Antibody Fv variants against the protein Q9VR94

This site on the protein with UniProt accession Q9VR94 posed a mixed chemical problem. Its helices displayed a tryptophan among acidic and basic side chains, while its C-terminal loop offered hydrophobic residues and exposed backbone. A binder had to cover the nonpolar surfaces while supplying partners for the polar groups that it cut off from water.

Target sequence: GVTEEQMWSAGKLMRDVCLPKYPKVSVEVADNIRNGDIPNSKDTNCYINCILEMMQAIKKGKFQLESTLKQMDIMLPDSYKDEYRKGINLCKDSTVGLKNAPNCDPAHALLSCLKNNIKVFVFP

Starting Fv: VH: QVQLQESGPGLVKPSETLSLTCTVSGFSISNHMVHWVRQAPGKGLEWLGVIYWAGTTRYNTPFTSRLTISVDTSKNQFSLKLSSVTAADTAVYYCARELWNSFDHWGQGTLVTVSS VL: EIVLTQSPDFQSVTPKEKVTITCRASQSIGIFIHWYQQKPDQSPKLLIKHASKSFSGIPSRFSGSGSGTDFTLTINSLEAEDAATYYCQQSSSKPYTFGQGTKLEIK

Computed backbone of the complex, before any changes:
């Protein structure tokens, strides 16, 4: 199955694509987001949105529940899957009613929900 | 297999610069972060700093004026320089690889003694 | 700076007993705590990451729990080879910090 090193490498690839698009988001800020410090600003929210779109978890501000569950099965080690499946399902309505433009609010809401409902939080 | 190995002089005179190298293998240094941690004899672990793969560094507060961490990707090496050393800098120095917020591999450590 | 306080500093233990080591953070760090074992004259070895996730190859007698500020490392049936110093380390914010260590010795 997928190893933690493989999961890390996939995550770094997503960061390498998304981080240059948001020059106000430093490497240290991106690292803090991975460590669960999720700020609420346009630049950070839209950086998070870029990552979530690459994971096929969000599309035009709407949480893609079924796609997210499929990607989880592919991208995560077996030992992570049960906790992630539970947390993902608890967050199915987290983006409902939120405007995507211009601040990427759904991305902030989805990631915050996942962080609060998944014990072992691993974000790129 | 992932390996890290510290090297450098075991003895450094007070006021001089301590200079260490961490040679790595089994992983891409452009894809991982390496940290430096030290341990004074009989004491606990003290985090010194990190270098990100883009070259940005972050140092522990007491060391910001004296510490330099760098990377040479062509040699698979990380370097630590600590200037103006005193006896308080006597310690075993470790380099350690970060994977998902924790240090999954450590070097053997190298003892540096600061003495006249 | 986040201060980690371990308890106890030292414990003399009998093989096969259950051992509990605690780590308290000066502010909430979520699950971003990791546990290391260090035997004399050796480098630290990762045991548990993210409060409760066992690192690859670690014996099942080691487990971790907690979130927020209070964390526990448990050795469910101590073996003689577990005599070592144990450190918790937080990665919630830089500078990363370690607890002062807990030394376990065999009676």
């Amino acid at each position: 199955g997928v190893t933690e090193e493989q999961m890390w490498s996939a995550g770094k690839l997503m960061r390498d694509v998304c981080l240059p698009k948001y020059p106000k988001v430093s490497v240290e800020v991106a690292d803090n987001i991975r460590n669960g410090d999720i700020p609420n600003s346009k630049d950070t929210n839209c950086y998070i949105n870029c990552i979530l779109e690459m994971m096929q978890a969000i599309k035009k501000g709407k949480f893609q529940l079924e796609s997210t569950l499929k990607q989880m099965d592919i991208m995560l080690p077996d030992s992570y899957k049960d906790e992630y499946r539970k947390g993902i399902n608890l967050c199915k309505d987290s983006t409902v009613g939120l405007k995507n433009a211009p601040n990427c609010d759904p991305a902030h809401a989805l990631l915050s929900c996942l962080k609060n409902n998944i014990k072992v939080f691993v974000f790129p | 297999q992932v390996q890290l190995q510290e090297s450098g002089p075991g003895l450094v005179k007070p006021s001089e610069t301590l200079s260490l190298t961490c040679t790595v293998s089994g992983f891409s240094i452009s894809n991982h972060m390496v940290h430096w941690v030290r341990q004074a004899p009989g004491k606990g672990l003290e985090w010194l700093g990190v270098i990100y793969w883009a070259g940005t560094t972050r140092y522990n507060t007491p060391f910001t004026s004296r510490l330099t961490i760098s990377v040479d990707t062509s040699k698979n090496q990380f370097s630590l320089k600590l200037s103006s050393v005193t006896a308080a800098d006597t310690a075993v120095y470790y380099c350690a690889r970060e994977l998902w917020n924790s240090f999954d591999h450590w070097g053997q450590g190298t003892l540096v003694t600061v003495s006249s | 700076e986040i201060v980690l306080t371990q308890s106890p500093d030292f414990q003399s233990v009998t093989p096969k007993e259950k051992v509990t080591i605690t780590c308290r953070a000066s502010q909430s760090i979520g699950i971003f705590i990791h546990w290391y074992q260090q035997k004399p004259d050796q480098s630290p070895k990762l045991l548990i990451k993210h409060a409760s996730k066992s690192f690859s190859g670690i014996p099942s007698r080691f487990s971790g729990s907690g979130s927020g500020t209070d964390f526990t490392l448990t050795i469910n049936s101590l073996e003689a080879e577990d005599a070592a110093t144990y450190y918790c380390q937080q990665s919630s914010s830089k500078p990363y910090t370690f607890g002062q260590g807990t030394k376990l010795e065999i009676k």

Residues are numbered sequentially along each chain, not by an antibody scheme. Binder residues carry the prefix VH or VL, and unprefixed residues belong to the target. All structures and outcomes came from computation, not from experiment. Each candidate was built on and compared with the baseline, the best design up to that point.

The first candidate carried VL Lys53His in CDR-L2, where the lysine had hydrogen-bonded to Ser79 and rested against Tyr80. It ranked worse, and the starting design remained the baseline. The histidine could not be placed reliably, so its contacts offered no explanation, although a shorter, mostly neutral side chain may have been a poor substitute for a long cationic one.

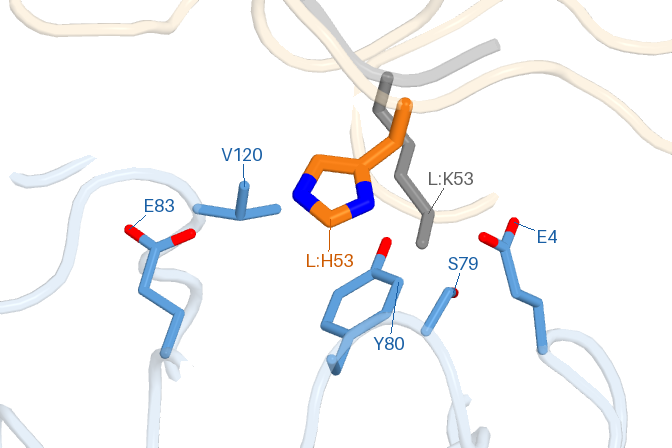
VL Lys53His near Glu4, Ser79 and Tyr80, with the old side chain in gray, the new one in orange and target residues in blue. The close-ups each come from a single predicted structure, whose polar contacts are dashed; some don't hold up in repeat predictions, and the text doesn't count them.

In CDR-L1, VL Ile31Trp replaced a side chain that had leaned on Val120. The result was a large predicted gain, and this candidate became the baseline. The tryptophan lay against Asn116, Ile118 and Lys119, while neighboring VL Phe32 picked up Phe121 and VH Tyr52 reached Glu28. The broad indole ring probably covered the target's C-terminal stretch more fully than isoleucine could.

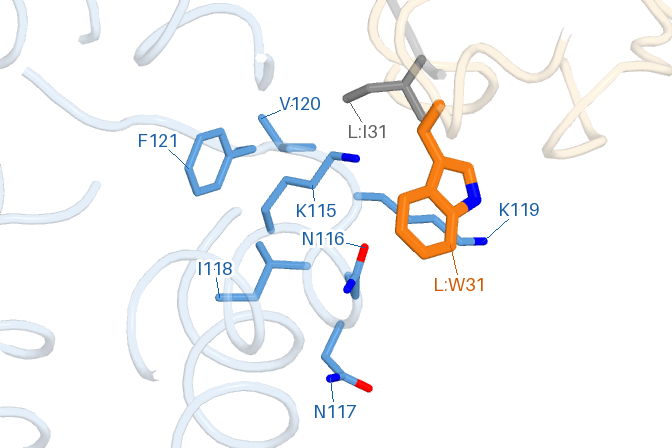
VL Ile31Trp beside the target segment from Lys115 to Phe121.

VH His32Trp and VL Ser91Gln were tried together. The histidine had formed a hydrogen bond with Glu5 and touched Trp8, and the serine had bonded through its backbone to Asn35. The pair was predicted to diminish binding greatly and was dropped. The glutamine preserved the backbone bond, whereas the tryptophan touched Glu5 and Trp8 without a hydrogen bond, and VH Trp53 lost contact with Arg15 and Val27. Crowding by the larger residues was plausible, but neither mutation could be blamed alone.

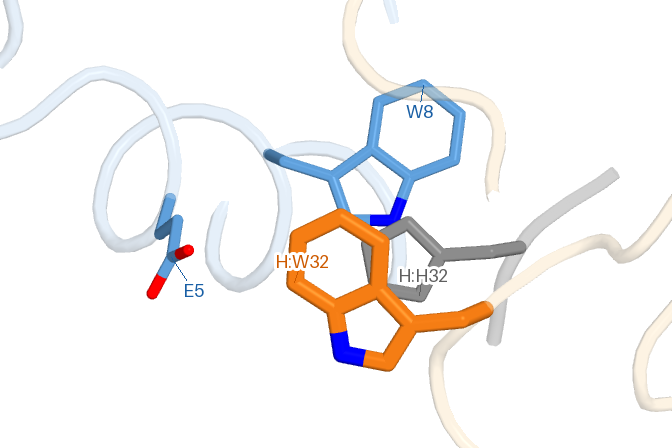
VH His32Trp with target residues Glu5 and Trp8.

Another candidate combined VH Asn31Tyr with VL Ser92Tyr. The asparagine had made a backbone hydrogen bond to Trp8 and lain against Lys12, while the serine had only grazed Asn35. This design ranked far worse, leaving the baseline in place. Neither tyrosine had a dependable modelled position, so the cause of the loss stayed unresolved.

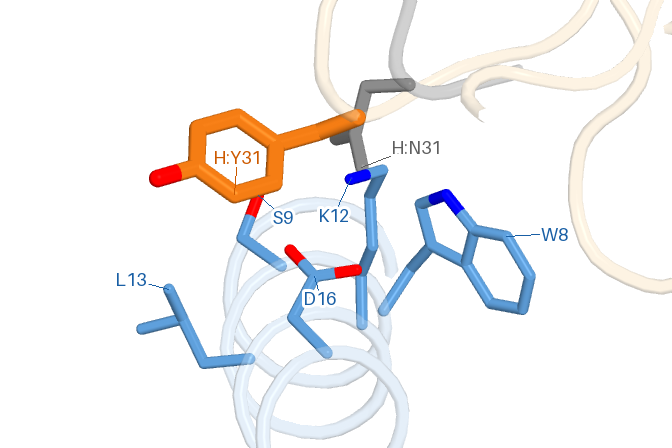
VH Asn31Tyr near target residues Trp8, Ser9, Lys12 and Asp16.

VH Asn31Met changed only that same CDR-H1 asparagine beside Trp8 and Lys12. A large predicted loss followed, and the asparagine stayed. Methionine kept the backbone bond and touched Ser9 as well as Lys12, but contacts disappeared between VH Met33 and Trp8, VH Tyr52 and Glu28, and VH Trp53 and Val27. A longer, nonpolar side chain may have suited this polar spot poorly and unsettled the surrounding packing.

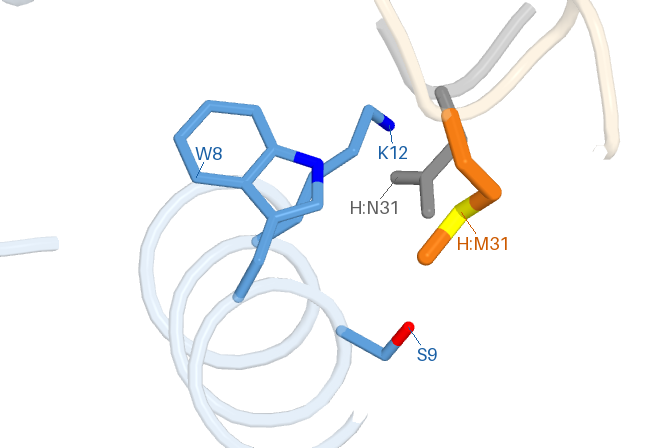
VH Asn31Met with target residues Trp8, Ser9 and Lys12.

Next came VH His32Tyr with VH Asn101Tyr. The histidine had engaged Glu5 and Trp8, and the CDR-H3 asparagine had hydrogen-bonded to Asn35. Together the mutations were predicted to boost binding, and both entered the baseline. VH Tyr32 stayed against Trp8 but gave up the bond to Glu5. VH Tyr101 hydrogen-bonded to the backbones of Arg34 and Phe123 and packed against Arg34 and Val122. Elsewhere, VH Trp53 gained a bond to Asp16, and a like-charge approach between VH Glu98 and Asp31 vanished as another appeared between VH Asp104 and Glu5. Bridging a helix and the C-terminal loop with one tyrosine was a plausible source of the gain, though neither mutation was tested alone.

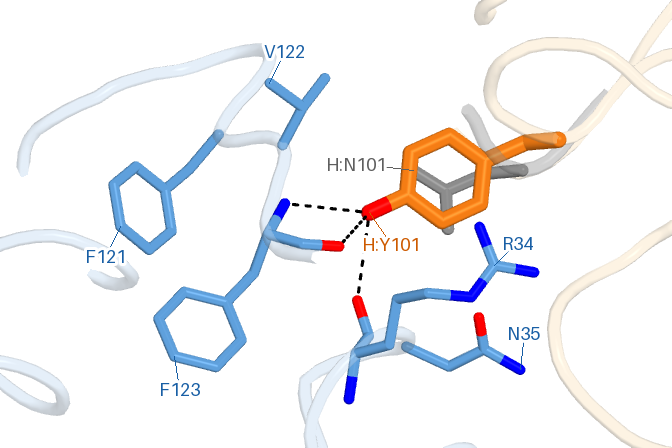
VH Asn101Tyr among target residues Arg34, Asn35, Val122 and Phe123.

In CDR-H2, VH Thr56Pro altered a residue that had rested on Val27. The candidate ranked about the same and was not adopted. Proline still touched Val27, and new contacts elsewhere, including VH Tyr101 with Asn35, may have offset losses such as the bond from VH Trp53 to Asp16.

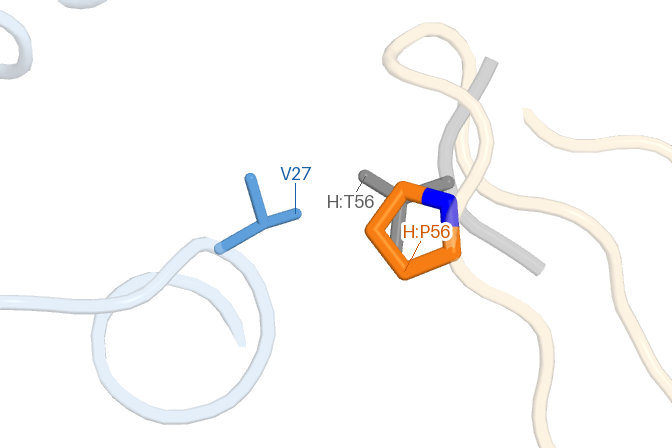
VH Thr56Pro beside target residue Val27.

VH Thr56Lys put a positive charge in place of the same threonine next to Val27. Predicted binding was essentially unchanged, so the baseline held. The lysine hardly reached Val27, suggesting that this contact contributed little.

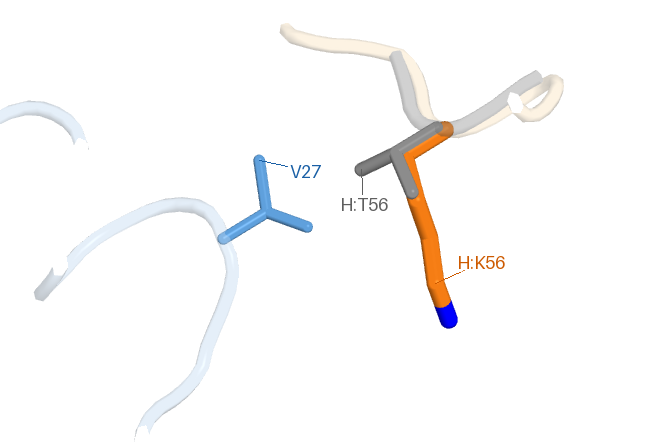
VH Thr56Lys beside target residue Val27.

The mutation VL Lys53Asn replaced a lysine that, in the current baseline, formed a salt bridge with Glu4 and a hydrogen bond with Ser79. It brought a large predicted loss and was set aside. Asparagine made neither interaction and merely brushed Tyr80 and Val120. Taken with the histidine result, this suggested that the position needed lysine's reach, its charge or both.

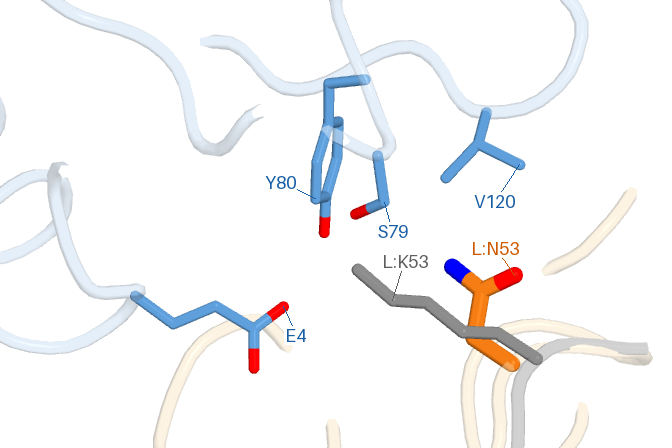
VL Lys53Asn with target residues Glu4, Ser79, Tyr80 and Val120.

VH Thr56Gln exchanged the threonine on Val27 for a longer, neutral amide. It ranked slightly better and was carried forward. Glutamine also lay against Val27, and the otherwise unchanged contacts did not explain the small advantage.

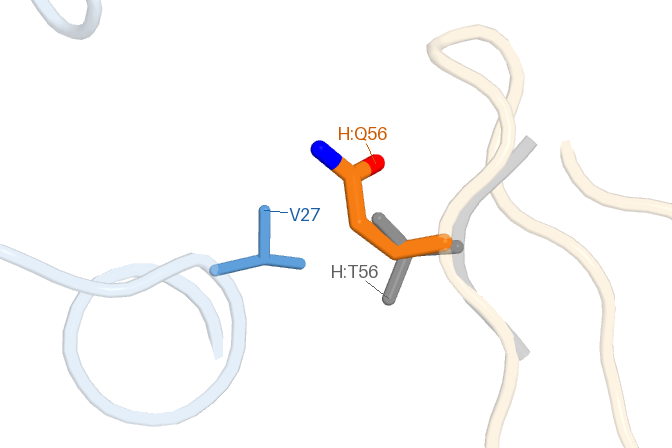
VH Thr56Gln beside target residue Val27.

VH Trp100Leu and VL Trp31Lys replaced two tryptophans at once. The one in VH had hydrogen-bonded to the Glu4 backbone and nestled among Glu4, Met7, Trp8, Val122, Phe123 and Pro124. The one in VL, as modelled in this baseline, had bonded to the Lys119 backbone and covered Val120 and Phe121. The combination was predicted to diminish binding sharply, and both tryptophans were retained. Leucine no longer reached Phe123 or Pro124, lysine touched only Lys119, and both backbone bonds were gone, as was the salt bridge from VL Lys53 to Glu4. Losing the indoles, each a wide surface with a hydrogen-bond donor, probably explained the result, but their shares could not be separated.

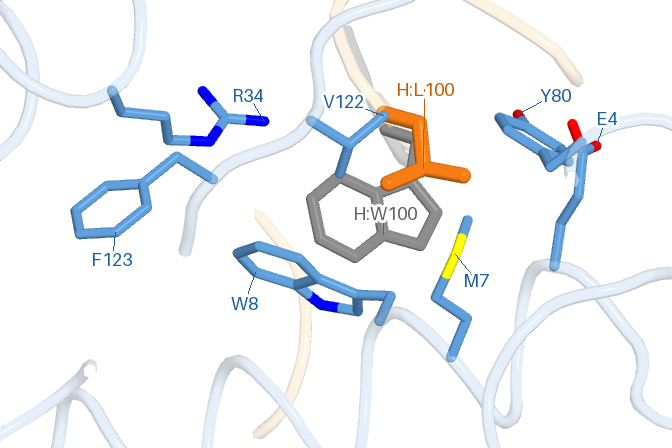
VH Trp100Leu among target residues Glu4, Met7, Trp8, Val122 and Phe123.

With VH Gln56Trp, a large aromatic ring took over from the glutamine on Val27. There was no appreciable predicted gain or loss, and glutamine remained. Tryptophan touched Glu28 as well as Val27, but VH Asn31 lost Lys12 and VH Trp53 lost Arg15. The position appeared to tolerate very different side chains without rewarding bulk.

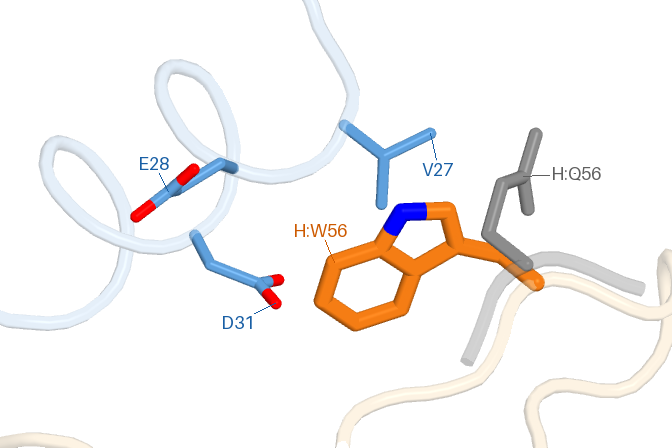
VH Gln56Trp near target residues Val27, Glu28 and Asp31.

VH Asn31Asp introduced a negative charge where asparagine had contacted Trp8 and Lys12. The candidate ranked about level with the baseline and was not kept. Aspartate preserved both contacts and added a salt bridge to Lys12, while VL Lys94 came close to the like-charged Arg34. That repulsion, or the cost of desolvating the new charge, may have cancelled the bridge's benefit. Unlike methionine, aspartate retained asparagine's size and polar character, which probably explained why it was tolerated.

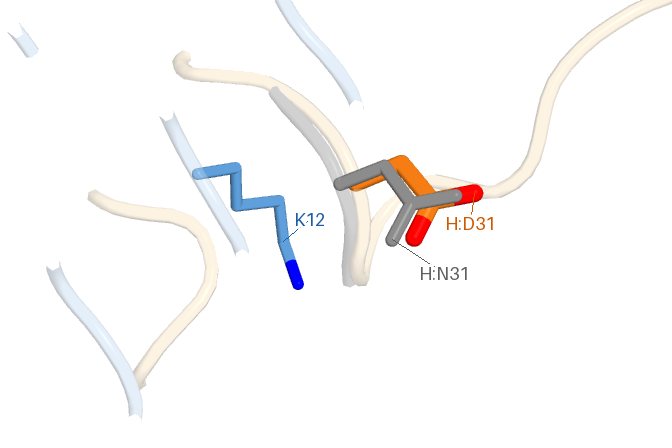
VH Asn31Asp beside target residue Lys12.

VL Trp31Ser placed a small polar residue where the indole had bonded to the Lys119 backbone and covered Val120 and Phe121. The mutation ranked worse, and the baseline stood. Serine touched only Lys119, and VL Lys53 lost its salt bridge to Glu4, although VL His50 gained a bond to the Phe121 backbone. This single change supported the inference that a large ring was valuable against the C-terminal loop.

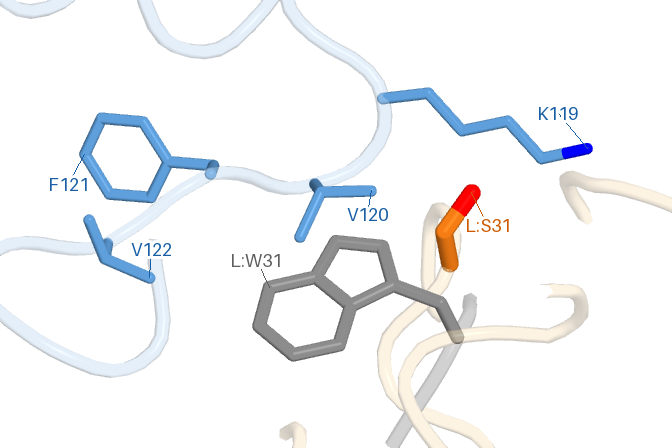
VL Trp31Ser with target residues Lys119, Val120, Phe121 and Val122.

The best design overall carried VL Ile31Trp, VH His32Tyr, VH Asn101Tyr and VH Thr56Gln. It ranked far better than the start, and its interface was predicted with confidence.

Final Fv: VH: QVQLQESGPGLVKPSETLSLTCTVSGFSISNYMVHWVRQAPGKGLEWLGVIYWAGQTRYNTPFTSRLTISVDTSKNQFSLKLSSVTAADTAVYYCARELWYSFDHWGQGTLVTVSS VL: EIVLTQSPDFQSVTPKEKVTITCRASQSIGWFIHWYQQKPDQSPKLLIKHASKSFSGIPSRFSGSGSGTDFTLTINSLEAEDAATYYCQQSSSKPYTFGQGTKLEIK

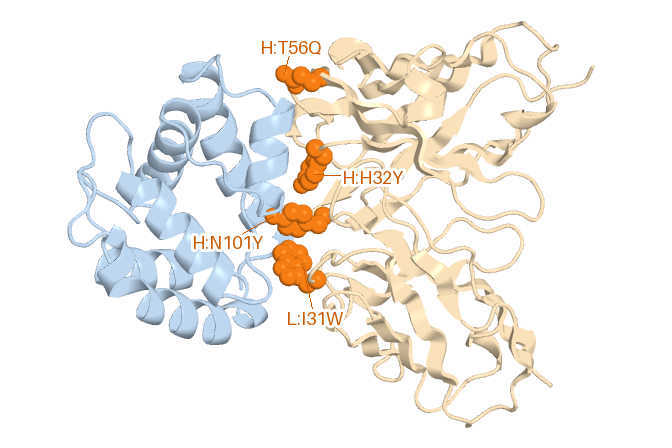
The whole final complex, with the target in pale blue, the binder in pale orange and the side chains that differ from the start as orange spheres.

Against this target, the predictions favored aromatic side chains that could both cover the C-terminal loop and hydrogen-bond to target backbone. The evidence was clearest for tryptophan at VL 31, while VH Trp100 and VH Tyr101 were supported by their contacts and by paired mutations. A long cationic residue was preferred at VL 53, within reach of Glu4 and Ser79, and a compact polar one, asparagine or aspartate, at VH 31. The model also enclosed Trp8 with VH Tyr32, VH Met33, VH Trp53 and VH Leu99, and showed untested salt bridges from VH Arg97 to Glu5, VH Glu98 to Arg34, VL Lys49 to Glu4 and VL Lys94 to Asp31. VH 56 was permissive, with a slight edge for glutamine. The predictions argued against shrinking the loop-facing tryptophans, putting shorter neutral residues at VL 53, adding bulk at VH 31, or combining tryptophan at VH 32 with glutamine at VL 91.